A minibinder against a Pseudomonas LysR family regulator

The target is a LysR family transcriptional regulator from Pseudomonas, and the sequence used may cover just one domain. The site considered here is mostly helical, with additions from strands and loops, and mixes hydrophobic and charged side chains.

Target sequence: MDVRHGRPNWPSYEVRTVRNEAVAVLAAPGLLAQRPVSQAADLLDCELILSEATLLKWPEWFAQQGLALPEKPYTLSFDRSYMTLEAASLGLGFALESTLLARKYLDSGALVEVAPQAFSAPVAAHHLVFPKAHSSFPRVRRFLGWMESELGHDFVF

Starting binder, 88 residues: SDEEEIKSLLRKLVRLVKNGPETSDDEINNVVKQIAEYAKKGNTSLILTSMYLVYEEIVDDDDDDDEDDVPDAFFAFRLVLNYIYFYQ

Co-folded model of the target and the binder:
């Protein structure tokens, strides 16, 4: 068994996708009241918090929106996602982070998703990759069964 | 290699979990944090692969029928997954 990143295009292999984070644009409600955002270009003039821990960063996110983020130093940059989320919850800027990691902030209302239908980006999933012939092996089934129970219905075949 | 270091930490974590009441929560948490540092470097795929490889080692050593170490391994792996995805 192997875990691979990227597009799932291995036709002779069985691929199990571990559900990954939907990466979202997150902000405190008070910040959004001051800086309304209705399109991606509005974010070019906003304070963007860099999280060094995320798989998707602001330049790539803007590229997916058809925009180029001008090269600027970030005012706030953190190497841990919880610090990025905490700073965003205090209204210090917009975060680009996993909604799974942000769950407590989203549940409490300290953060909200900005334009979730337009801005949410599924990051490239991690894939469990193994030969199709191995899918019937008891040891493989036991591990996959356990993984499914831990990750719930997000573990899709 | 990062894979060998992660596997070594995972094996250690399984042993600590197996020892249960004799192992402090602080010692377990320190090992979990060391493994989770690789997730911060973008090595989550390598952590998941290493979990399978350690599990496979345990299954291969469990050809005896006296005691099954797989539940201890799965509990150890759960601690790492919970830390990476849900707990800080």
């Amino acid at each position: 068994m192997d875990v691979r990143h990227g597009r799932p295009n291995w036709p002779s292999y069985e691929v199990r996708t571990v559900r990954n984070e939907a990466v979202a644009v997150l902000a405190a409600p008070g910040l959004l009241a001051q800086r309304p955002v209705s399109q991606a270009a509005d974010l070019l003039d906003c304070e963007l918090i860099l999280s060094e821990a995320t798989l998707l960063k602001w330049p790539e996110w803007f590229a997916q929106q058809g925009l180029a983020l001008p090269e600027k130093p970030y005012t706030l940059s953190f190497d841990r996602s919880y610090m990025t989320l905490e700073a965003a919850s205090l209204g210090l800027g917009f975060a680009l982070e996993s909604t799974l990691l942000a769950r407590k902030y989203l549940d409490s209302g300290a953060l909200v998703e900005v334009a979730p239908q337009a801005f949410s980006a599924p990051v490239a999933a991690h894939h469990l990759v193994f030969p199709k012939a191995h899918s019937s092996f008891p040891r493989v089934r036991r591990f996959l069964g356990w993984m499914e129970s831990e990750l719930g219905h997000d573990f899709v075949f | 290699s990062d894979e060998e270091e992660i596997k070594s930490l995972l094996r250690k974590l399984v042993r600590l979990v197996k020892n249960g009441p004799e192992t402090s929560d602080d010692e377990i948490n320190n090992v979990v944090k060391q493994i989770a540092e690789y997730a911060k470097k973008g090595n989550t795929s390598l952590i998941l692969t290493s979990m399978y490889l350690v599990y496979e080692e345990i299954v291969d050593d469990d050809d005896d029928d006296d005691e099954d170490d797989v539940p201890d391994a799965f509990f150890a792996f759960r601690l790492v997954l919970n830390y990476i995805y849900f707990y800080q």

All structures and effects on binding described here come from computational prediction, not from experiments. Each mutant is made from the best design so far, called the template, and compared with it. The first template is the starting binder, which the model cannot place reliably on the target.

Mutant 1. Binder Leu48 goes to Thr, Tyr52 to Glu and Asp60 to Gln, all in helix 3 and none with known target partners. Following these mutations, the binder is predicted to bind less tightly. It still has no dependable placement, so contacts cannot explain the loss.

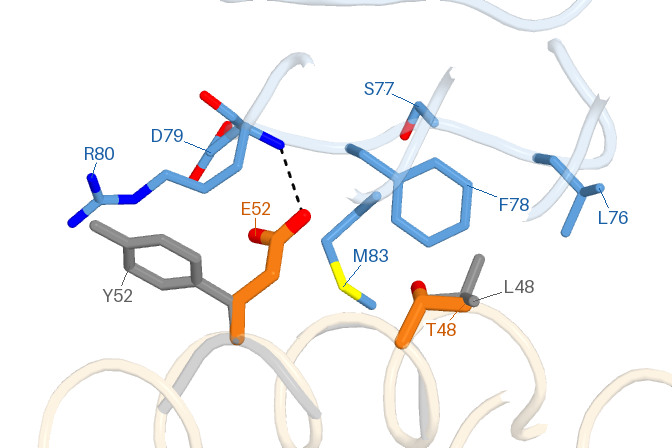
Tyr52 to Glu and Leu48 to Thr near target Phe78, Asp79 and Arg80, with the old binder overlaid on the new pose, old side chains in gray, new ones in orange and target residues in blue. Each close-up shows one of several predicted models, with close polar atoms joined by dashes; only those that persist from model to model count as bonds in the text.

Mutant 2. The binder is modified through Thr44 to Tyr and Tyr52 to Asp in helix 3, plus Asp68 to Glu in a loop, and its predicted affinity falls. Its position on the target remains uncertain, and the template is kept.

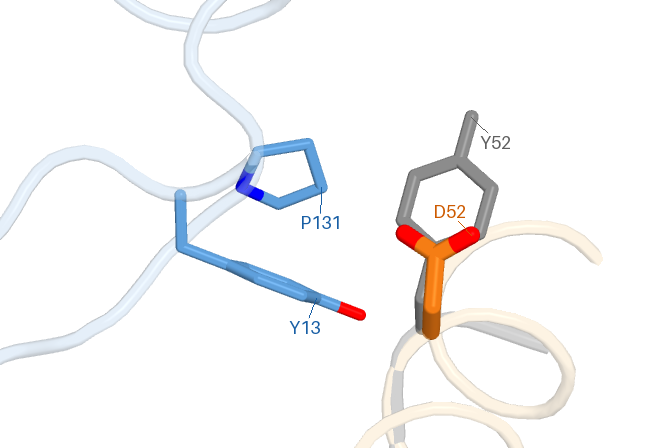
Tyr52 to Asp near target Tyr13 and Pro131, with the old binder overlaid on the new pose.

Mutant 3. Given Arg78 to Gln and Tyr85 to Gln in binder helix 4, the model expects diminished binding. A positive charge and an aromatic ring are removed together, and without a trustworthy complex neither can be singled out.

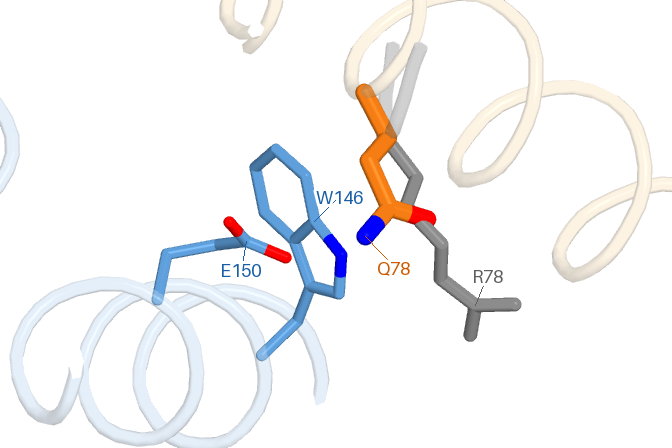
Arg78 to Gln, shown with target Trp146 and Glu150.

Mutant 4. Binder helix 4 takes Phe74 to Leu, Phe77 to Ser and Arg78 to His. Against the template, predicted binding is weaker. The helix loses aromatic surface, but no clear binding mode emerges to show whether that matters.

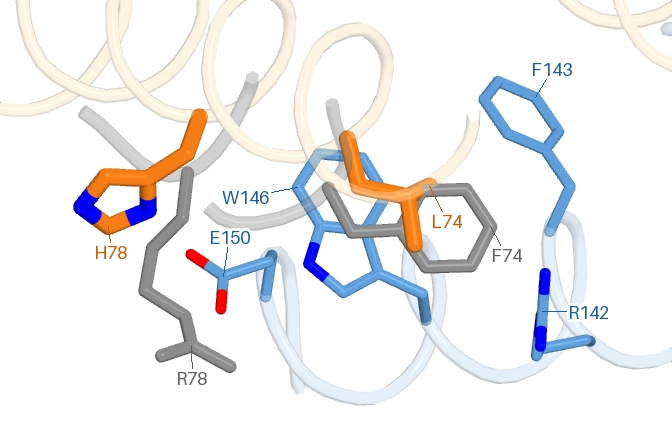
Phe74 to Leu and Arg78 to His, with target Arg142, Phe143, Trp146 and Glu150.

Mutant 5. Binder Tyr52 goes to Ile in helix 3, Arg78 to Ala in helix 4 and Gln88 to Tyr at the chain's end. Weaker binding is computed for this set. The placement is again too uncertain to supply a reason.

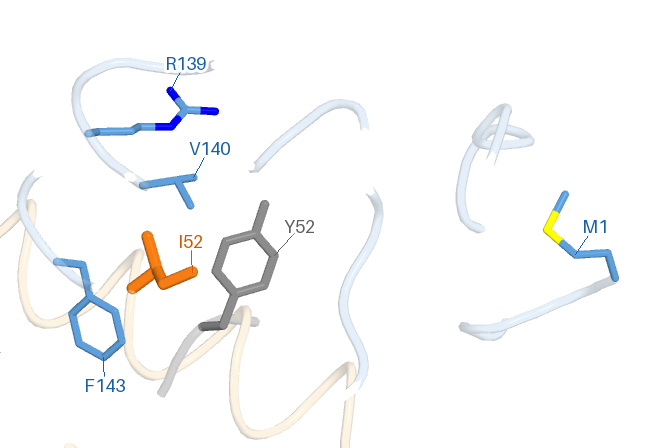
Tyr52 to Ile, with target Met1, Arg139, Val140 and Phe143.

Mutant 6. The binder containing Tyr52 to Leu in helix 3, Asp68 to Asn in a loop and Phe77 to Val in helix 4 is predicted to bind more loosely. No contacts can be assigned. Every mutant so far that replaces Tyr52 loses ground, which hints that the ring is useful, although it never changes alone.

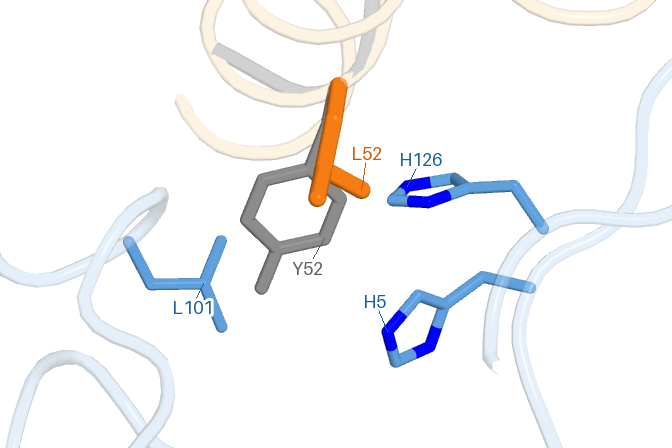
Tyr52 to Leu near target His5, Leu101 and His126, with the old binder superposed on the new pose.

Mutant 7. Following Ser45 to Asp in helix 3, Phe77 to Tyr in helix 4 and the terminal Gln88 to Glu, the binder is expected to bind about as tightly as the template. The added negative charges and hydroxyl bring no settled pose, and the starting binder stays the template.

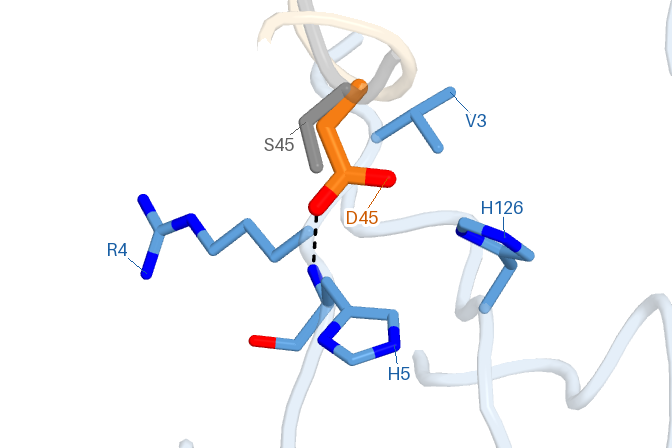
Ser45 to Asp near target Val3, Arg4, His5 and His126, with the old binder superposed on the new pose.

Mutant 8. The binder is changed through Pro21 to Glu in a loop, Lys40 to Gln in helix 2 and Tyr85 to Phe in helix 4, and its predicted affinity rises sharply. A defined complex appears, with Phe85 against target Arg19 and Gln40 grazing target Leu100, Leu101 and Arg103. Binder Glu21 has no consistent partner. Removing a lysine near Arg103 may relieve charge repulsion, but the mutations are not tested separately. This mutant becomes the template.

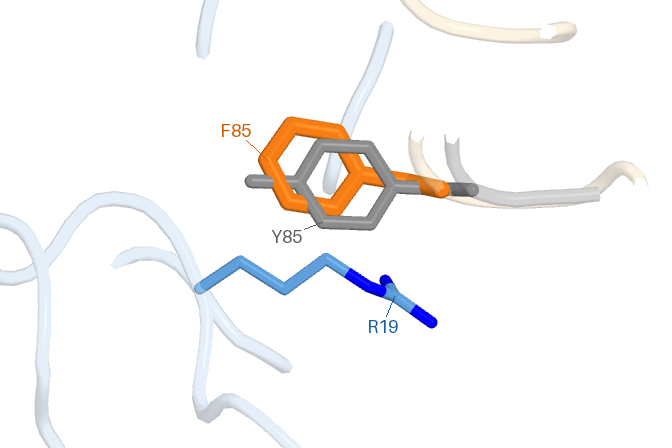
Tyr85 to Phe beside target Arg19, with the old binder overlaid on the new pose.

Mutant 9. Binder Gln40, at the edge of the interface, goes to Thr. In helix 3, Met51, which only brushes target Phe143, goes to Ile, and in helix 4, Phe74, resting on target Phe143 and Trp146, goes to Leu. Given these mutations, the model expects improved binding, and all are carried forward. Ile51 now packs against Phe143, Leu74 keeps only Trp146, and Thr40 stays peripheral. The branched isoleucine and smaller leucine may share this aromatic patch better. The gain comes although binder Thr44 and Ile84 leave target Leu100, and binder Thr49 loses a hydrogen bond to target Asp2.

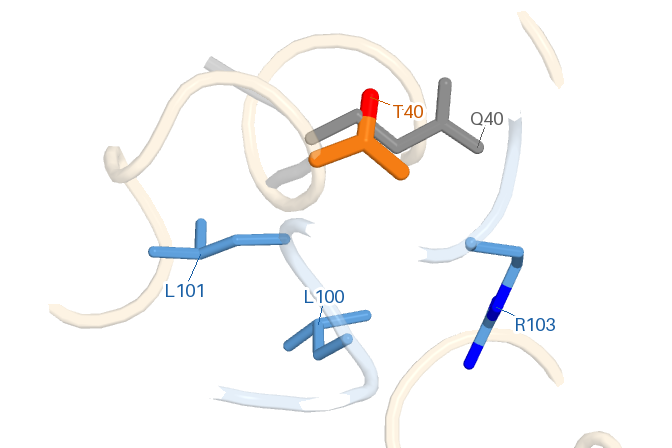
Gln40 to Thr, with target Leu100, Leu101 and Arg103.

Mutant 10. Binder Glu56, which forms a salt bridge from helix 3 to target Arg139, goes to Met, and Leu74, on target Trp146, goes to Lys. Compared with the template, predicted binding is far weaker. Met56 lies against target Arg139 and Val140, with a backbone hydrogen bond to the arginine, while Lys74 still meets Trp146. The binder shifts, bringing its Tyr52 onto target Leu128 and Phe130 and taking its Leu48 off target Val3. Both the lost charge pair and the new charge on a hydrophobic patch are plausible causes.

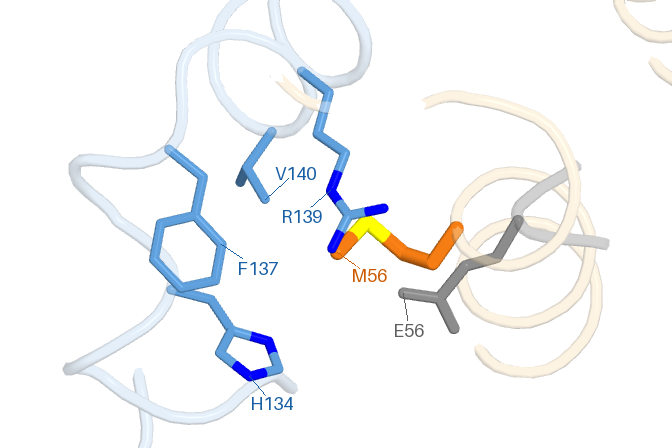
Glu56 to Met, with target His134, Phe137, Arg139 and Val140.

Mutant 11. Binder Tyr52, lying against target Met1 and Phe143, goes to Thr. Tyr83 in helix 4, whose backbone hydrogen bonds to target Arg103, goes to Asp. Much weaker binding is computed for the pair, and the binder can no longer be placed reliably. Threonine is probably too short to cover the same hydrophobic surface, and aspartate may destabilize helix 4.

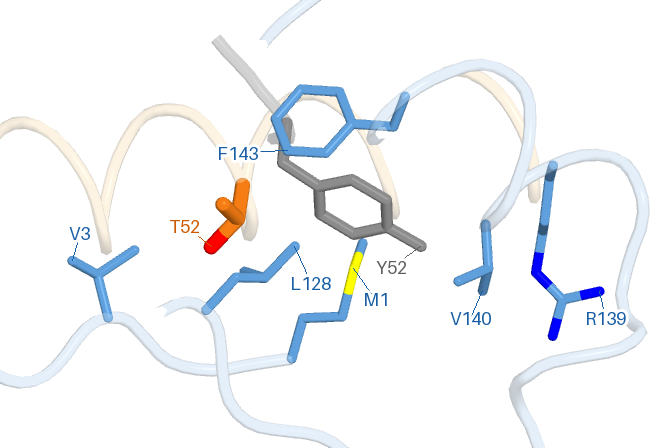
Tyr52 to Thr among target Met1, Val3, Leu128 and Phe143.

Mutant 12. Binder Lys33, in helix 2 with no regular partner, goes to Asp, and Thr44, against target His126, goes to Val. Phe85, now touching target Val18, Arg19 and Leu151, returns to Tyr. The sequence containing these mutations is predicted to bind more tightly and becomes the template. Asp33 remains unpartnered, Val44 keeps His126, and Tyr85 adds target Leu100. Binder Ile84 also regains Leu100, while binder Ala39 leaves it and Ser45 loses its hydrogen bond to His126. Better hydrophobic packing here may explain the gain. The reversion also shows that this template does not need Phe85 to hold its pose.

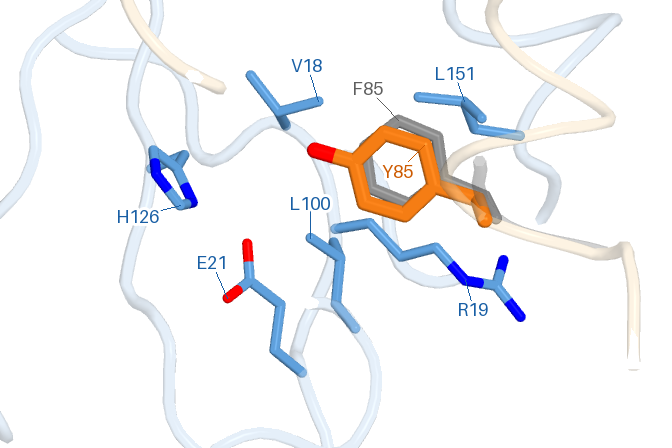
Phe85 to Tyr among target Val18, Arg19, Leu100 and Leu151.

Mutant 13. Binder Glu37, just reaching target Lys104 from helix 2, goes to Asp. Leu48, seated on target Val3 and Val18, goes to Tyr, and Phe77, on target Trp146, goes to Arg. Following these mutations, the binder is expected to bind far less tightly, and its pose becomes uncertain. Tyrosine may be too bulky beside the valines, arginine may be a poor substitute for a nonpolar ring, and aspartate has less reach than glutamate.

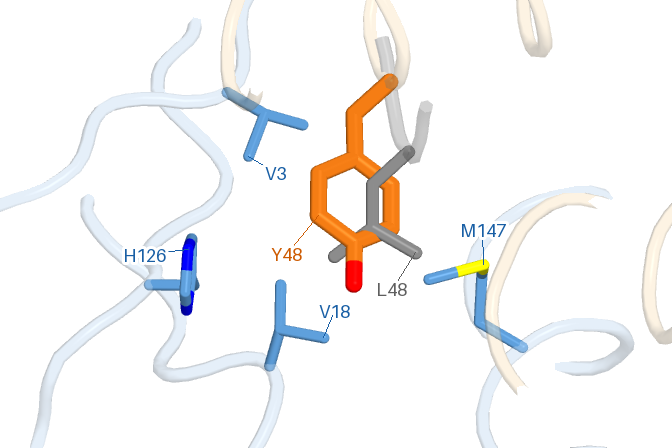
Leu48 to Tyr, with target Val3, Val18, His126 and Met147.

Mutant 14. The binder is modified through Tyr55 to Phe in helix 3, and Tyr85 to Leu and Phe86 to Leu in helix 4. In the template, Tyr55 lies on target Arg139 and Phe143 and hydrogen bonds to the Arg139 backbone. Tyr85 and Phe86 both cover target Arg19 and Leu151, with Tyr85 also reaching Val18 and Leu100. Predicted affinity falls steeply. Phe55 keeps its packing and adds target Arg142 but loses the hydrogen bond, and binder Val59 leaves Arg139. Leu85 packs only against Leu151, with a backbone hydrogen bond to Arg19, which Leu86 merely skims. The missing hydroxyl and reduced ring surface probably outweigh the new contacts, including a restored hydrogen bond from binder Ser45 to target His126.

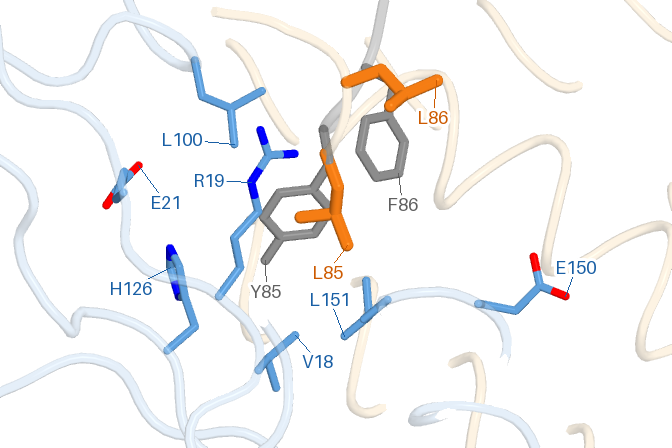
Tyr85 to Leu and Phe86 to Leu among target Val18, Arg19, Leu100 and Leu151.

Mutant 15. Binder Ser45, which touches target Val3 and hydrogen bonds to the backbone of target His5, goes to Gly. Glu56, paired with target Arg139, goes to Lys, and Leu74, on target Trp146, goes to Gln. Given this set, the model expects greatly diminished binding and finds no dependable pose. Glycine lacks the hydroxyl, lysine probably repels Arg139, and glutamine puts a polar group on an aromatic patch. As in mutant 10, positions 56 and 74 change together, so their costs cannot be separated.

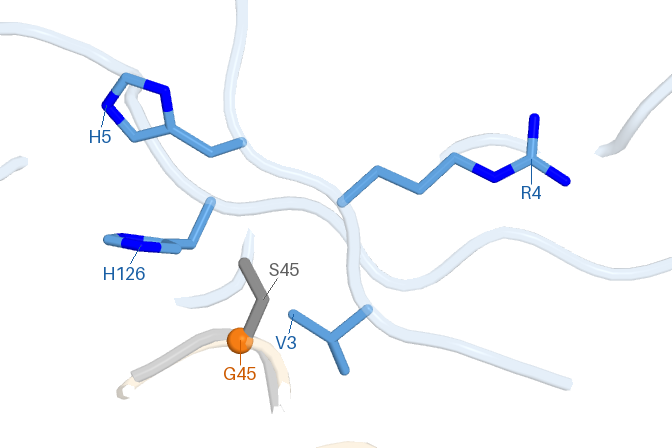
Ser45 to Gly near target Val3, Arg4, His5 and His126, with the mutant overlaid on the template's pose.

Mutant 16. Binder Lys41, in helix 2 without a stable target contact, goes to Met, and the loop residue Tyr87, lying on target Arg103, goes to Gly. Against the template, predicted binding is stronger, and both mutations are kept. Met41 settles against target Tyr82, while Gly87 hardly reaches Arg103. Binder Val44 gains target Leu100 as Ile84 gives it up, binder Tyr83 gains a hydrogen bond to target Asp107, and binder Tyr85 leaves target Val18. Methionine probably extends the hydrophobic interface, and glycine may let the end of helix 4 adjust.

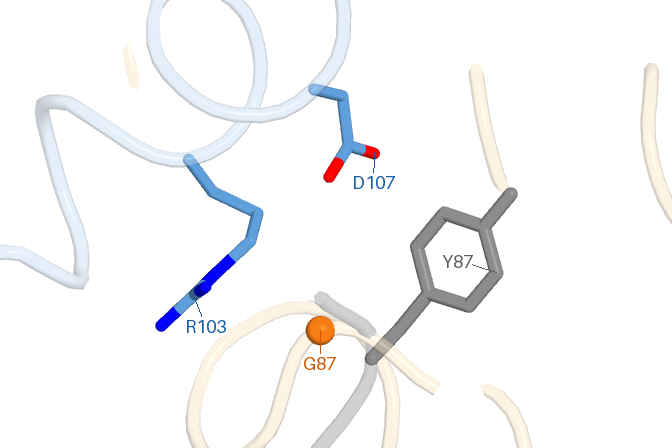
Tyr87 to Gly, with target Arg103 and Asp107.

Mutant 16 is the best design overall, with a confidently modelled interface and predicted binding far better than at the start. It carries the new residues Glu21, Asp33, Thr40, Met41, Val44, Ile51, Leu74 and Gly87.

Final sequence: SDEEEIKSLLRKLVRLVKNGEETSDDEINNVVDQIAEYATMGNVSLILTSIYLVYEEIVDDDDDDDEDDVPDALFAFRLVLNYIYFGQ

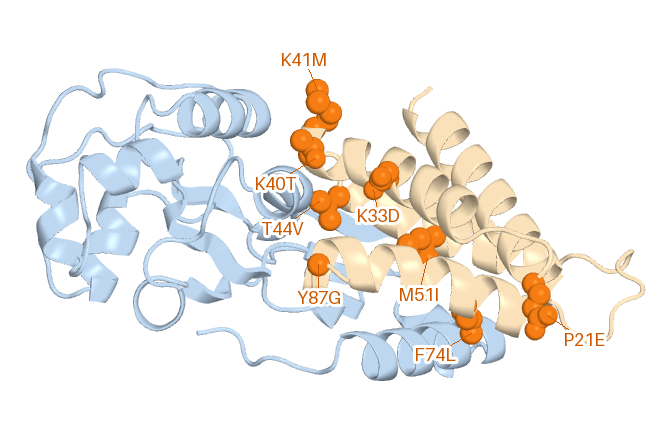
The whole final complex, with the target in pale blue, the binder in pale orange and side chains that differ from the start as orange spheres.

The predictions favor a hydrophobic face on binder helices 3 and 4, although each position's preference is inferred from mutations made in groups. Aliphatic side chains suit position 44 against target Leu100 and His126, 48 against Val3 and Val18, 51 against Phe143 and 74 against Trp146. Aromatic rings suit position 52 against target Met1 and Phe143, 77 against Trp146, and 85 and 86 against Arg19 and Leu151. Methionine at 41 extends this face to target Tyr82.

Around that face, the favored design pairs opposite charges: binder Glu37, Glu56, Asp68 and Arg78 meet target Lys104, Arg139, Arg142 and Glu150, respectively. Hydroxyl-bearing residues at 45 and 55 bond to the target backbone, and the binder backbone at 83 to 85 holds target Arg103. The predictions disfavor combinations that remove the acid at 56, make 74 or 77 strongly polar, enlarge 48, drop the hydroxyls at 45 or 55, or replace the rings at 52, 83, 85 and 86 with smaller side chains.